Fitting a nanobody to a Panagrolaimus davidi C-type lectin domain

The chemical problem at this site was its mix of greasy and charged surface. Tyrosines, phenylalanines, isoleucines and a tryptophan shared the strands and loops with arginine, lysine and acidic residues, so a binder had to cover nonpolar patches without stranding the polar groups between them. The target was a C-type lectin domain-containing protein from Panagrolaimus davidi, and the binder was a 121-residue nanobody (VHH). All structures and binding effects here were computed, not measured.

Target sequence: MTCDYARKLCSNLSSTLTSIHSAKENIFIAGISLSNEYNATAYTAIGLIGEKNTWKWLDGTAYNFTNMYYWDDQIGTPKDGFCAYMRTQAQDIYLSTWFKHEVNFRGFKQAVCKMNANL

Starting nanobody: QVQLVESGGGLVQAGGSLRLSCAASGFTFRVLAMAWYRQAPGKEREWVAAITYETGKTRYADSVKGRFTISRDNAKNTVYLQMNSLKPEDTAVYYCNVEEADYDGGHYNYWGQGTQVTVSA

Predicted structure:
């Protein structure tokens, strides 16, 4: 699935792609998304989108925590047309680490939705 | 283009040791990690160990913890797998893997041709 598909999937469930605000929450999200398949990349969509050189949570909460892989002002930096995913394969050296990708990327295995309050 | 050449495989008796090497060249983008995988006849390829390129953080499959050690030499662009206390079930073709990331979120995995490890009883 793509980021846009994952966003729509959560919206159709009266939910939003999850935000993450602490290391403890990050570990929890990784744990519920965990895949044990060998040789399978497990990419899990999260609710982070690039807008005007900033990262923003789709649920409108503050961007006050990050586990984004960052290198040299190029990898992990926010950009329009980009979203983020978490690596959630159990044997992965980068388990729970976030990476950016273009929103049209079709390789996300699953998405984590956070239920909207007071449906 | 990334090129990976494994070496150091061979025949060894159970309880013995081998050291595998993987010489890497031709990196274009950011190297994220280097890893060892193995594949026994009739089985799927399985992950053995990985090391992050920048920080040197390591991780091991449960079946090899305490017996195998992954390391690297930055000056030589080489990753090693020290295999101690070898068992017949360690018999496999061992493959080196490198993961690169480009700036737009593309991730690329490269594989060597493999080196045979055979552990006799």
């Amino acid at each position: 699935m793509t980021c846009d598909y994952a966003r729509k999937l959560c919206s159709n469930l009266s939910s939003t792609l999850t935000s993450i605000h602490s290391a403890k929450e990050n570990i929890f999200i990784a744990g519920i998304s965990l895949s044990n398949e060998y040789n399978a990349t497990a990419y899990t969509a999260i609710g982070l989108i690039g807008e005007k050189n900033t990262w923003k949570w789709l649920d409108g909460t503050a961007y006050n925590f990050t586990n984004m892989y960052y290198w040299d002002d190029q990898i992990g930096t926010p950009k329009d047309g980009f979203c983020a995913y978490m690596r959630t394969q159990a044997q992965d050296i980068y388990l729970s680490t976030w990476f950016k990708h273009e929103v049209n990327f079709r390789g996300f295995k699953q998405a984590v939705c956070k239920m909207n309050a007071n449906l | 283009q990334v090129q990976l050449v494994e070496s150091g495989g061979g025949l060894v008796q159970a309880g013995g040791s081998l050291r595998l090497s993987c010489a890497a060249s031709g990196f274009t983008f950011r190297v994220l990690a280097m890893a060892w995988y193995r594949q026994a006849p009739g089985k799927e390829r399985e992950w053995v160990a990985a090391i992050t390129y920048e920080t040197g953080k390591t991780r091991y499959a449960d079946s090899v913890k305490g017996r195998f050690t992954i390391s690297r030499d930055n000056a030589k662009n080489t990753v090693y797998l020290q295999m101690n206390s070898l068992k017949p079930e360690d018999t496999a073709v061992y493959y080196c893997n490198v993961e690169e990331a480009d700036y737009d979120g593309g991730h690329y995995n490269y594989w060597g041709q493999g080196t045979q490890v055979t552990v006799s009883a």

Numbering runs sequentially along each chain and follows no antibody scheme. A script chose the edits, and each mutant was built on and compared with the best design so far, which I call the incumbent.

1. If I had to sum up Leu32 to Lys plus Thr52 to Asp, the prediction would be "far worse". In the starting binder, Leu32 in CDR1 nestled against the target's Tyr69, Tyr94 and Phe99 and made a backbone hydrogen bond to Tyr94, while Thr52 in CDR2 lay against target Ile93 and Tyr94. The mutant could not be placed reliably, so there were no new contacts to read. Charged groups are costly to strip of water, which probably made them poor partners for this nonpolar patch, though neither edit was tested alone. Both were dropped.

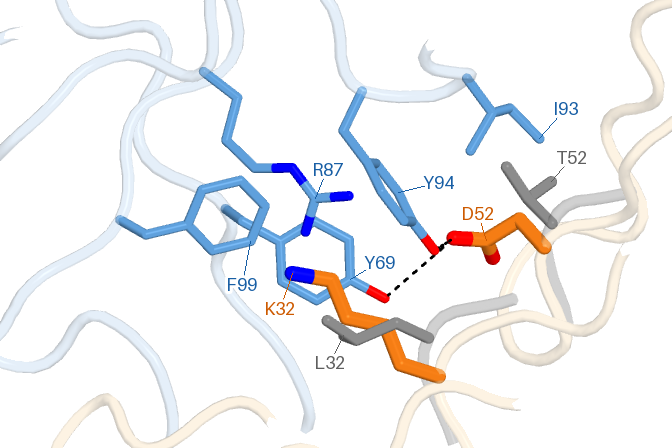
Leu32 to Lys and Thr52 to Asp near target Tyr69, Ile93, Tyr94 and Phe99, with old side chains gray, new ones orange and target residues blue. Throughout, dashed lines are the polar contacts of just the one model drawn; only those that persist from model to model count as bonds in the text.

2. Per the model, Asp102 to Glu probably did not alter affinity for the target. This CDR3 residue only grazed target Ile75, whichever acid was present. Adding a methylene while keeping the charge would be expected to matter little at so peripheral a position. The incumbent kept its aspartate.

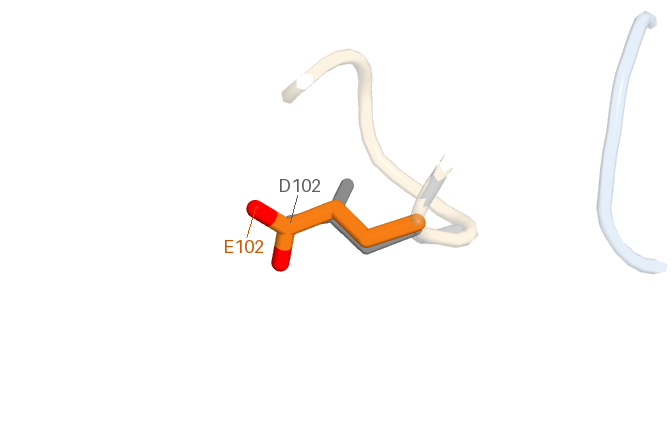
Asp102 to Glu on the binder, with no target residue near enough to be drawn.

3. Glu99 to Tyr with Tyr103 to Gln on the binder: predicted binding sharply down versus the incumbent. Both positions were in CDR3. Glu99 had formed a salt bridge with target Arg87, and Tyr103 had rested against target Trp71 and Gln74, hydrogen bonding to the latter. No trustworthy bound arrangement emerged for the mutant. Giving up either the charge pair or the aromatic ring at 103 could have been responsible, and neither edit was kept.

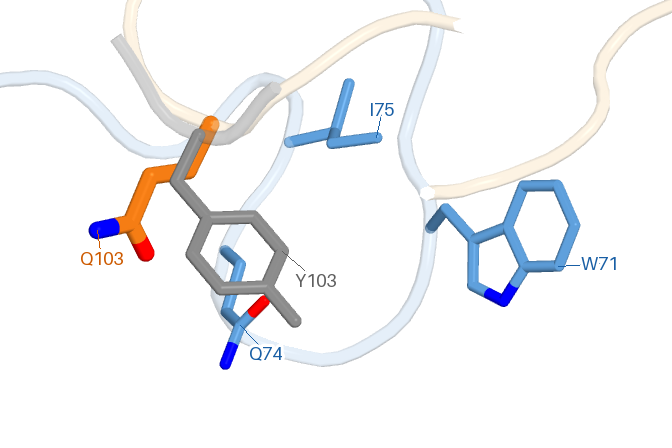
Tyr103 to Gln beside target Trp71, Gln74 and Ile75.

4. Modelled engagement of the target by the Gly106 to Tyr variant intensified. The CDR3 glycine had merely brushed target His101, whereas the tyrosine lay across His101, Glu102 and Phe105 and hydrogen bonded to Glu102. Nearby, binder Asp104 lost its salt bridge with target Lys79, but its charge no longer crowded that of Glu102. It now packed against Glu102, paired with it backbone to backbone, and made a backbone hydrogen bond to His101. I infer that the ring both covered unused surface and helped seat the loop. This mutant became the incumbent.

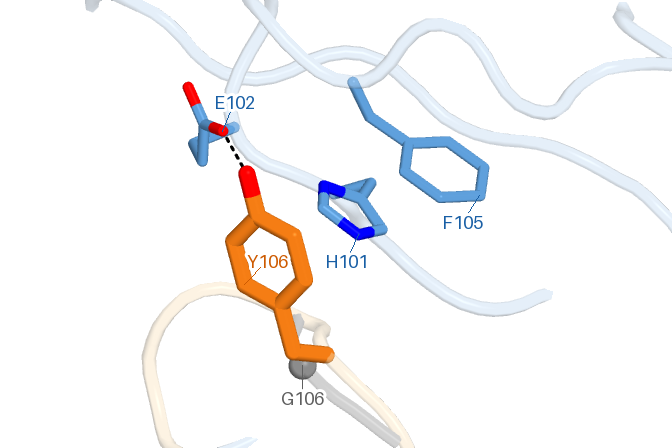
Gly106 to Tyr with target His101, Glu102 and Phe105.

5. The complex between the target and the Ala50 to Phe variant was predicted to be less tight than the incumbent's. Alanine at this CDR2 position already touched target Ile93, and phenylalanine reached the same residue without finding another partner. Meanwhile, binder Arg59 lost its hydrogen bond to the backbone of target Ala90. The extra bulk may have nudged that target loop away from its polar contacts. Ala50 stayed.

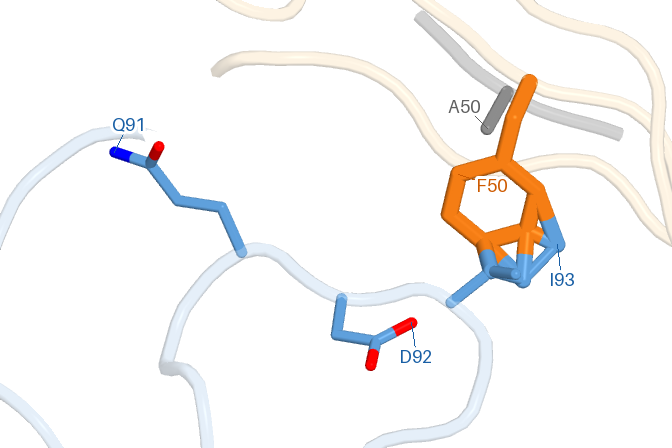
Ala50 to Phe next to target Gln91, Asp92 and Ile93.

6. The binder bearing Thr52 to Ala was computed to engage the target about as tightly as the incumbent did. Threonine had sat snugly against target Ile93 and Tyr94, and alanine hardly reached them, but binder Lys57, also in CDR2, picked up contact with Ile93. Either that made up the difference or the threonine contributed little to begin with. With nothing gained overall, Thr52 was retained.

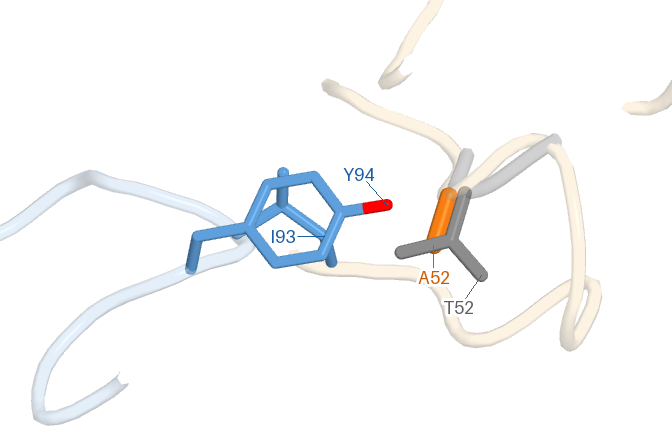
Thr52 to Ala alongside target Ile93 and Tyr94.

7. My short verdict on Asp104 to Gln plus Gly105 to His would be "much worse", going by the prediction. In CDR3, Gln104 lost the aspartate's backbone hydrogen bonds to target His101 and Glu102, keeping only a glancing contact with His101. His105 preserved its own backbone bond to His101 and added packing against target Phe82, Lys100 and His101. Elsewhere, binder Leu32 came off target Phe99, Tyr103 came off Ile75, and Tyr106 lost its hydrogen bond to Glu102. The pair seemed to unseat the loop, at a cost the new packing could not repay. Both edits were discarded.

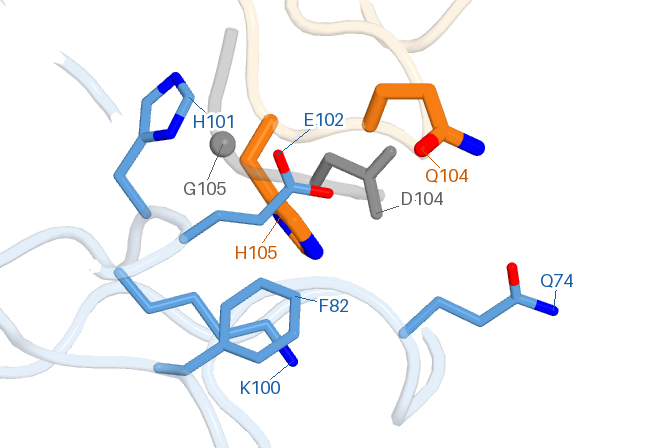
Asp104 to Gln and Gly105 to His among target Gln74, Phe82, Lys100, His101 and Glu102.

8. Per the model, Tyr53 to Arg together with His107 to Leu probably boosted affinity. In CDR2, Tyr53 had made no consistent contact, and arginine only skimmed target Tyr94. In CDR3, His107 had hydrogen bonded to target Arg87 and leaned on Phe99, while leucine settled against target Tyr43 instead. Binder Lys57 also gained contact with target Ile93. Leucine against an aromatic ring is a plausible source of the gain, but the edits were never separated, so neither can take the credit. Both went into the new incumbent.

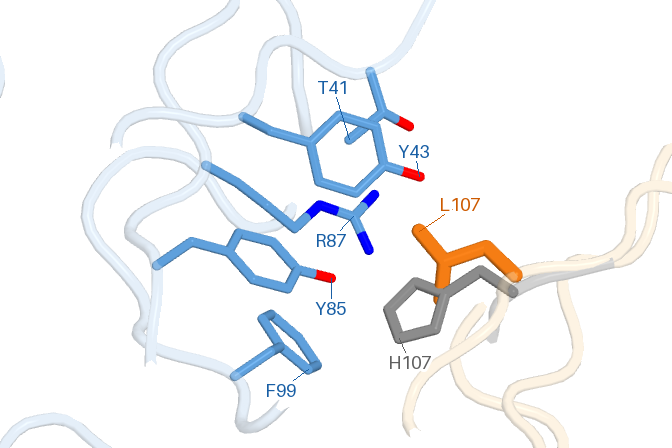
His107 to Leu with target Tyr43, Tyr85, Arg87 and Phe99.

9. Ala50 to Leu on the binder: computed binding far down versus the incumbent. In this background the alanine made only light contact with target Ile93, and the leucine mutant gave no dependable complex to inspect. Taken with the phenylalanine result, this suggested that position 50 had little room for a large side chain. A light contact need not mean a cavity waiting to be filled. The alanine remained.

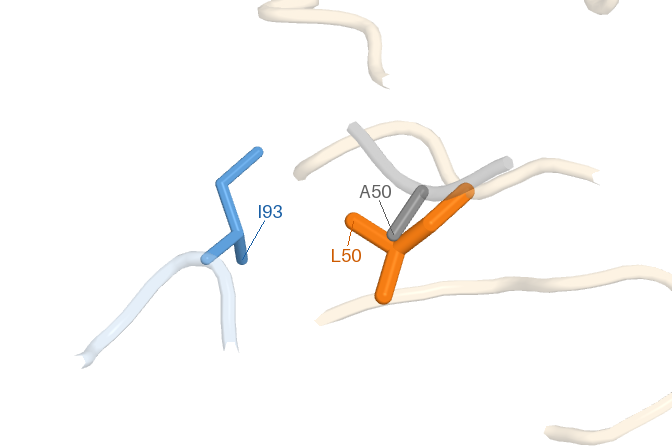
Ala50 to Leu beside target Ile93.

10. Predicted engagement by the variant carrying Tyr103 to Asn and Leu107 to Gly waned severely. Tyr103 had packed against target Gln74, whereas asparagine scarcely reached Ile75 and Lys100. Glycine offered nothing in place of the leucine's contact with target Tyr43. Binder Arg30 traded its hydrogen bond to target Tyr69 for a salt bridge with Asp72. Binder Asp104 met target Phe82 but lost its backbone bond to His101 and approached the like charge of Glu102. Shrinking both side chains probably left CDR3 poorly supported, and the incumbent stood.

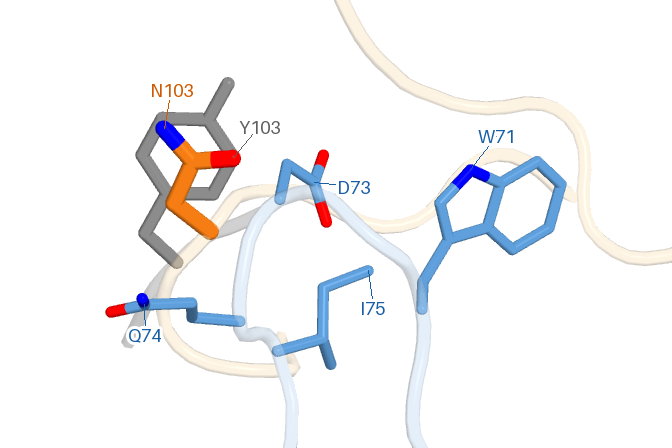
Tyr103 to Asn near target Trp71, Asp73, Gln74 and Ile75.

11. The complex between the target and the variant with Ala33 to Val and Asp104 to Thr was modelled as far weaker than the incumbent's. Ala33 in CDR1 had been just within reach of target Ile93 and Tyr94, and Asp104 had held target His101 and Glu102 through backbone hydrogen bonds. The mutant's placement was too uncertain for contacts to explain the result. Both new residues branch close to the backbone, which can crowd neighbours or restrict a loop, but that is only a guess here. Neither was carried forward.

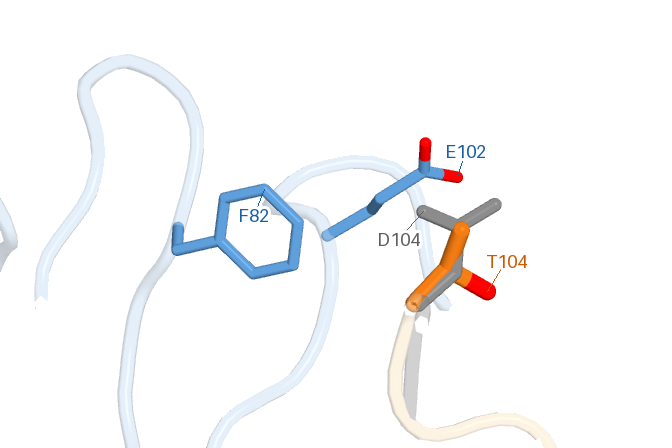
Asp104 to Thr with target Phe82 and Glu102.

12. The binder bearing Glu54 to Asp was predicted to engage the target more tightly than the incumbent did. The CDR2 glutamate had hovered at the edge of target Tyr69, Tyr70 and Trp71, while aspartate packed against Tyr69 and hydrogen bonded to it. With the charge unchanged, the likely explanation was geometry: the shorter, less flexible side chain held its carboxylate where the tyrosine could use it. Asp54 joined the incumbent.

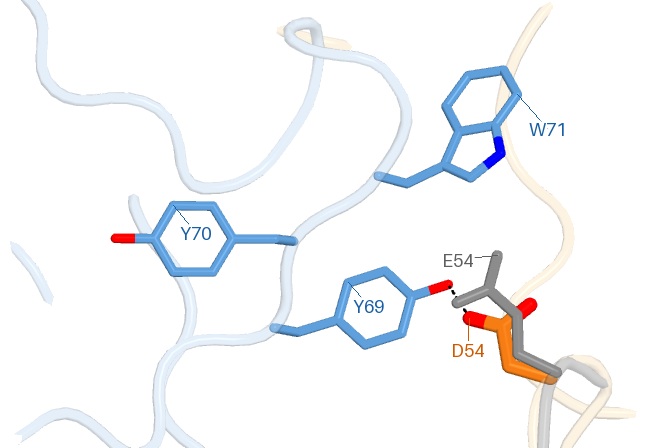
Glu54 to Asp next to target Tyr69, Tyr70 and Trp71.

13. Asked to sum up Arg30 to Ser plus Tyr106 to Arg, I'd say "predicted to be far worse". Arg30 in CDR1 had hydrogen bonded to target Tyr69 and stretched along Trp71 and Ile75, and serine kept only the Trp71 contact. Arg106 formed a salt bridge with target Glu102 but lost the tyrosine's broad packing. Binder Tyr103 also left target Trp71, and binder Asp104 lost its backbone bond to His101, ending up against Phe82 and near the charge of Glu102. The new ion pair apparently could not offset the combined losses, and both edits were dropped.

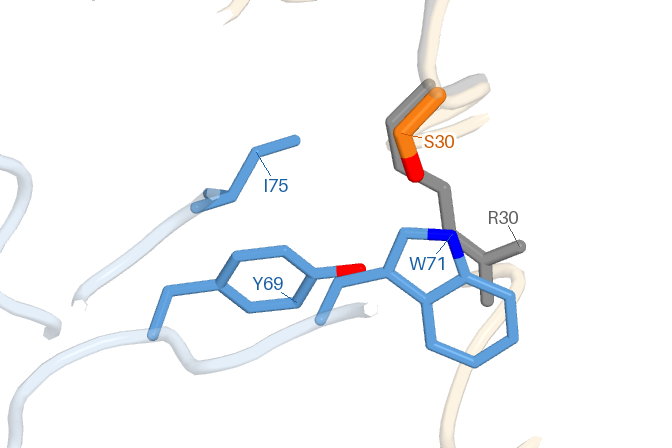
Arg30 to Ser beside target Tyr69, Trp71 and Ile75.

14. Per the model, Tyr106 to His probably lowered affinity a great deal. Histidine still touched target His101 and hydrogen bonded to Glu102, but no longer packed against Glu102 or Phe105. Binder Asp104 lost its backbone bonds and reverted to its starting arrangement, against target Phe82, paired with Lys79 and close to the negative Glu102. A hydrogen bond from position 106 thus appeared insufficient without the larger ring's coverage. Tyr106 stayed.

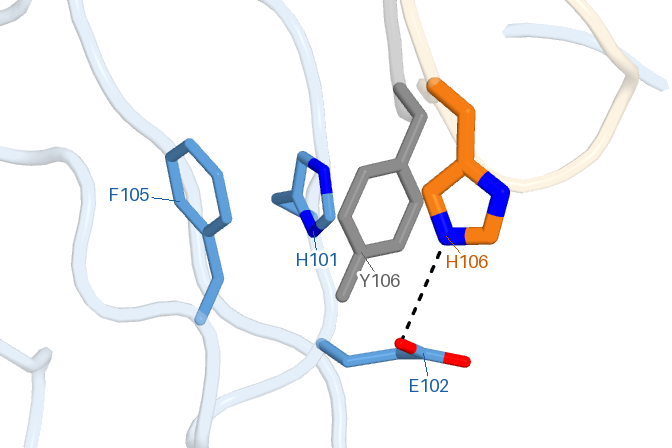
Tyr106 to His with target His101, Glu102 and Phe105.

15. Gly105 to Gln on the binder: expected binding steeply down versus the incumbent. Glycine had made a backbone hydrogen bond to target His101. Glutamine instead bonded to the backbones of target Tyr69 and Lys100 and packed against Ile75, Phe99 and Lys100. Its neighbours shifted too: binder Asp104 left target His101 for Lys79 and Phe82, and binder Tyr103 gained a hydrogen bond to Gln74 but lost Trp71. Even binder Asp54 lost its packing against target Tyr69. As with histidine here, a well-connected side chain seemed to come at the expense of the wider fit, and glycine was kept.

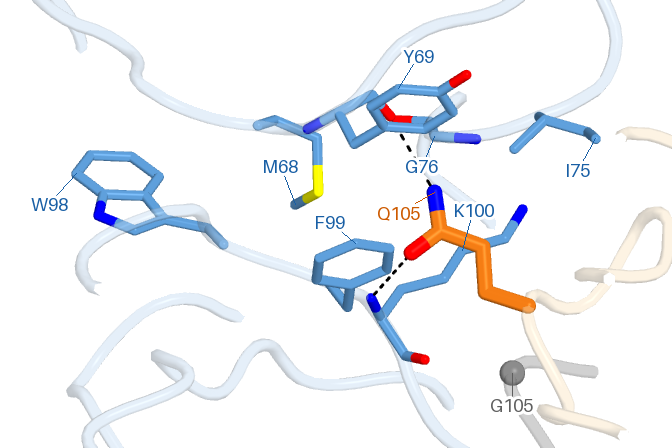
Gly105 to Gln among target Tyr69, Ile75, Phe99 and Lys100.

16. Computed engagement of the target by the Tyr106 to Leu variant fell off heavily. Leucine made only faint contact with target His101, losing both the packing and the hydrogen bond of the tyrosine. Binder Asp104 again exchanged its backbone bonds for contacts with target Lys79 and Phe82, and binder Tyr103 left Trp71 while gaining a backbone bond to Lys100. Hydrophobicity alone was apparently no substitute for a flat ring tipped with a hydroxyl. The edit was rejected.

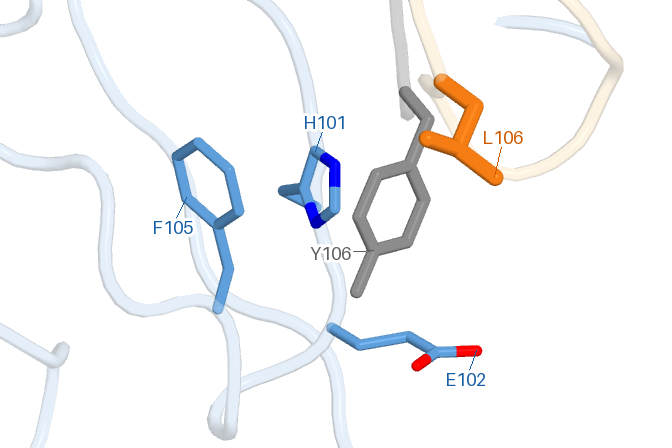
Tyr106 to Leu near target His101, Glu102 and Phe105.

The best design overall was mutant 12, which carried Tyr53 to Arg, Glu54 to Asp, Gly106 to Tyr and His107 to Leu. It was predicted to bind far better than the starting nanobody, with a confidently modelled interface.

Final nanobody: QVQLVESGGGLVQAGGSLRLSCAASGFTFRVLAMAWYRQAPGKEREWVAAITRDTGKTRYADSVKGRFTISRDNAKNTVYLQMNSLKPEDTAVYYCNVEEADYDGYLYNYWGQGTQVTVSA

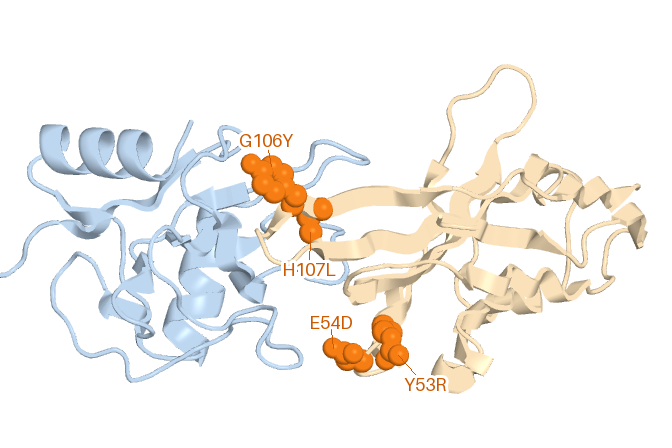
The whole final complex, with the target pale blue, the binder pale orange and side chains that differ from the start as orange spheres.

Against this target, the predictions favored a CDR3 whose backbone lay along target His101 and Glu102. That arrangement went with Asp104, a glycine at 105 and, most clearly, a tyrosine at 106, which could both reach target Phe105 and hydrogen bond to Glu102. Around it, the best design had an acid at 99 facing target Arg87, an aromatic at 103 against Trp71, Gln74 and Ile75, and a leucine at 107 against Tyr43, although those positions were only ever edited in pairs.

In CDR1 and CDR2, the favored design surrounded target Tyr69 with Arg30, a nonpolar Leu32 and a short acid at 54. Near target Ile93, the predictions preferred a small residue at 50 and tolerated either threonine or alanine at 52. Binder Arg59 held the backbone of target Ala90 to Asp92, Lys57 touched Ile93, and framework Trp47 met target Tyr38, but none of these was varied. The changes to avoid were bulk at 50 or 105, replacement of Tyr106, new charges at 32 and 52 together, and trimming 103 and 107 together. Above all, the predictions favored added contacts that left the CDR3 backbone hydrogen bonds intact.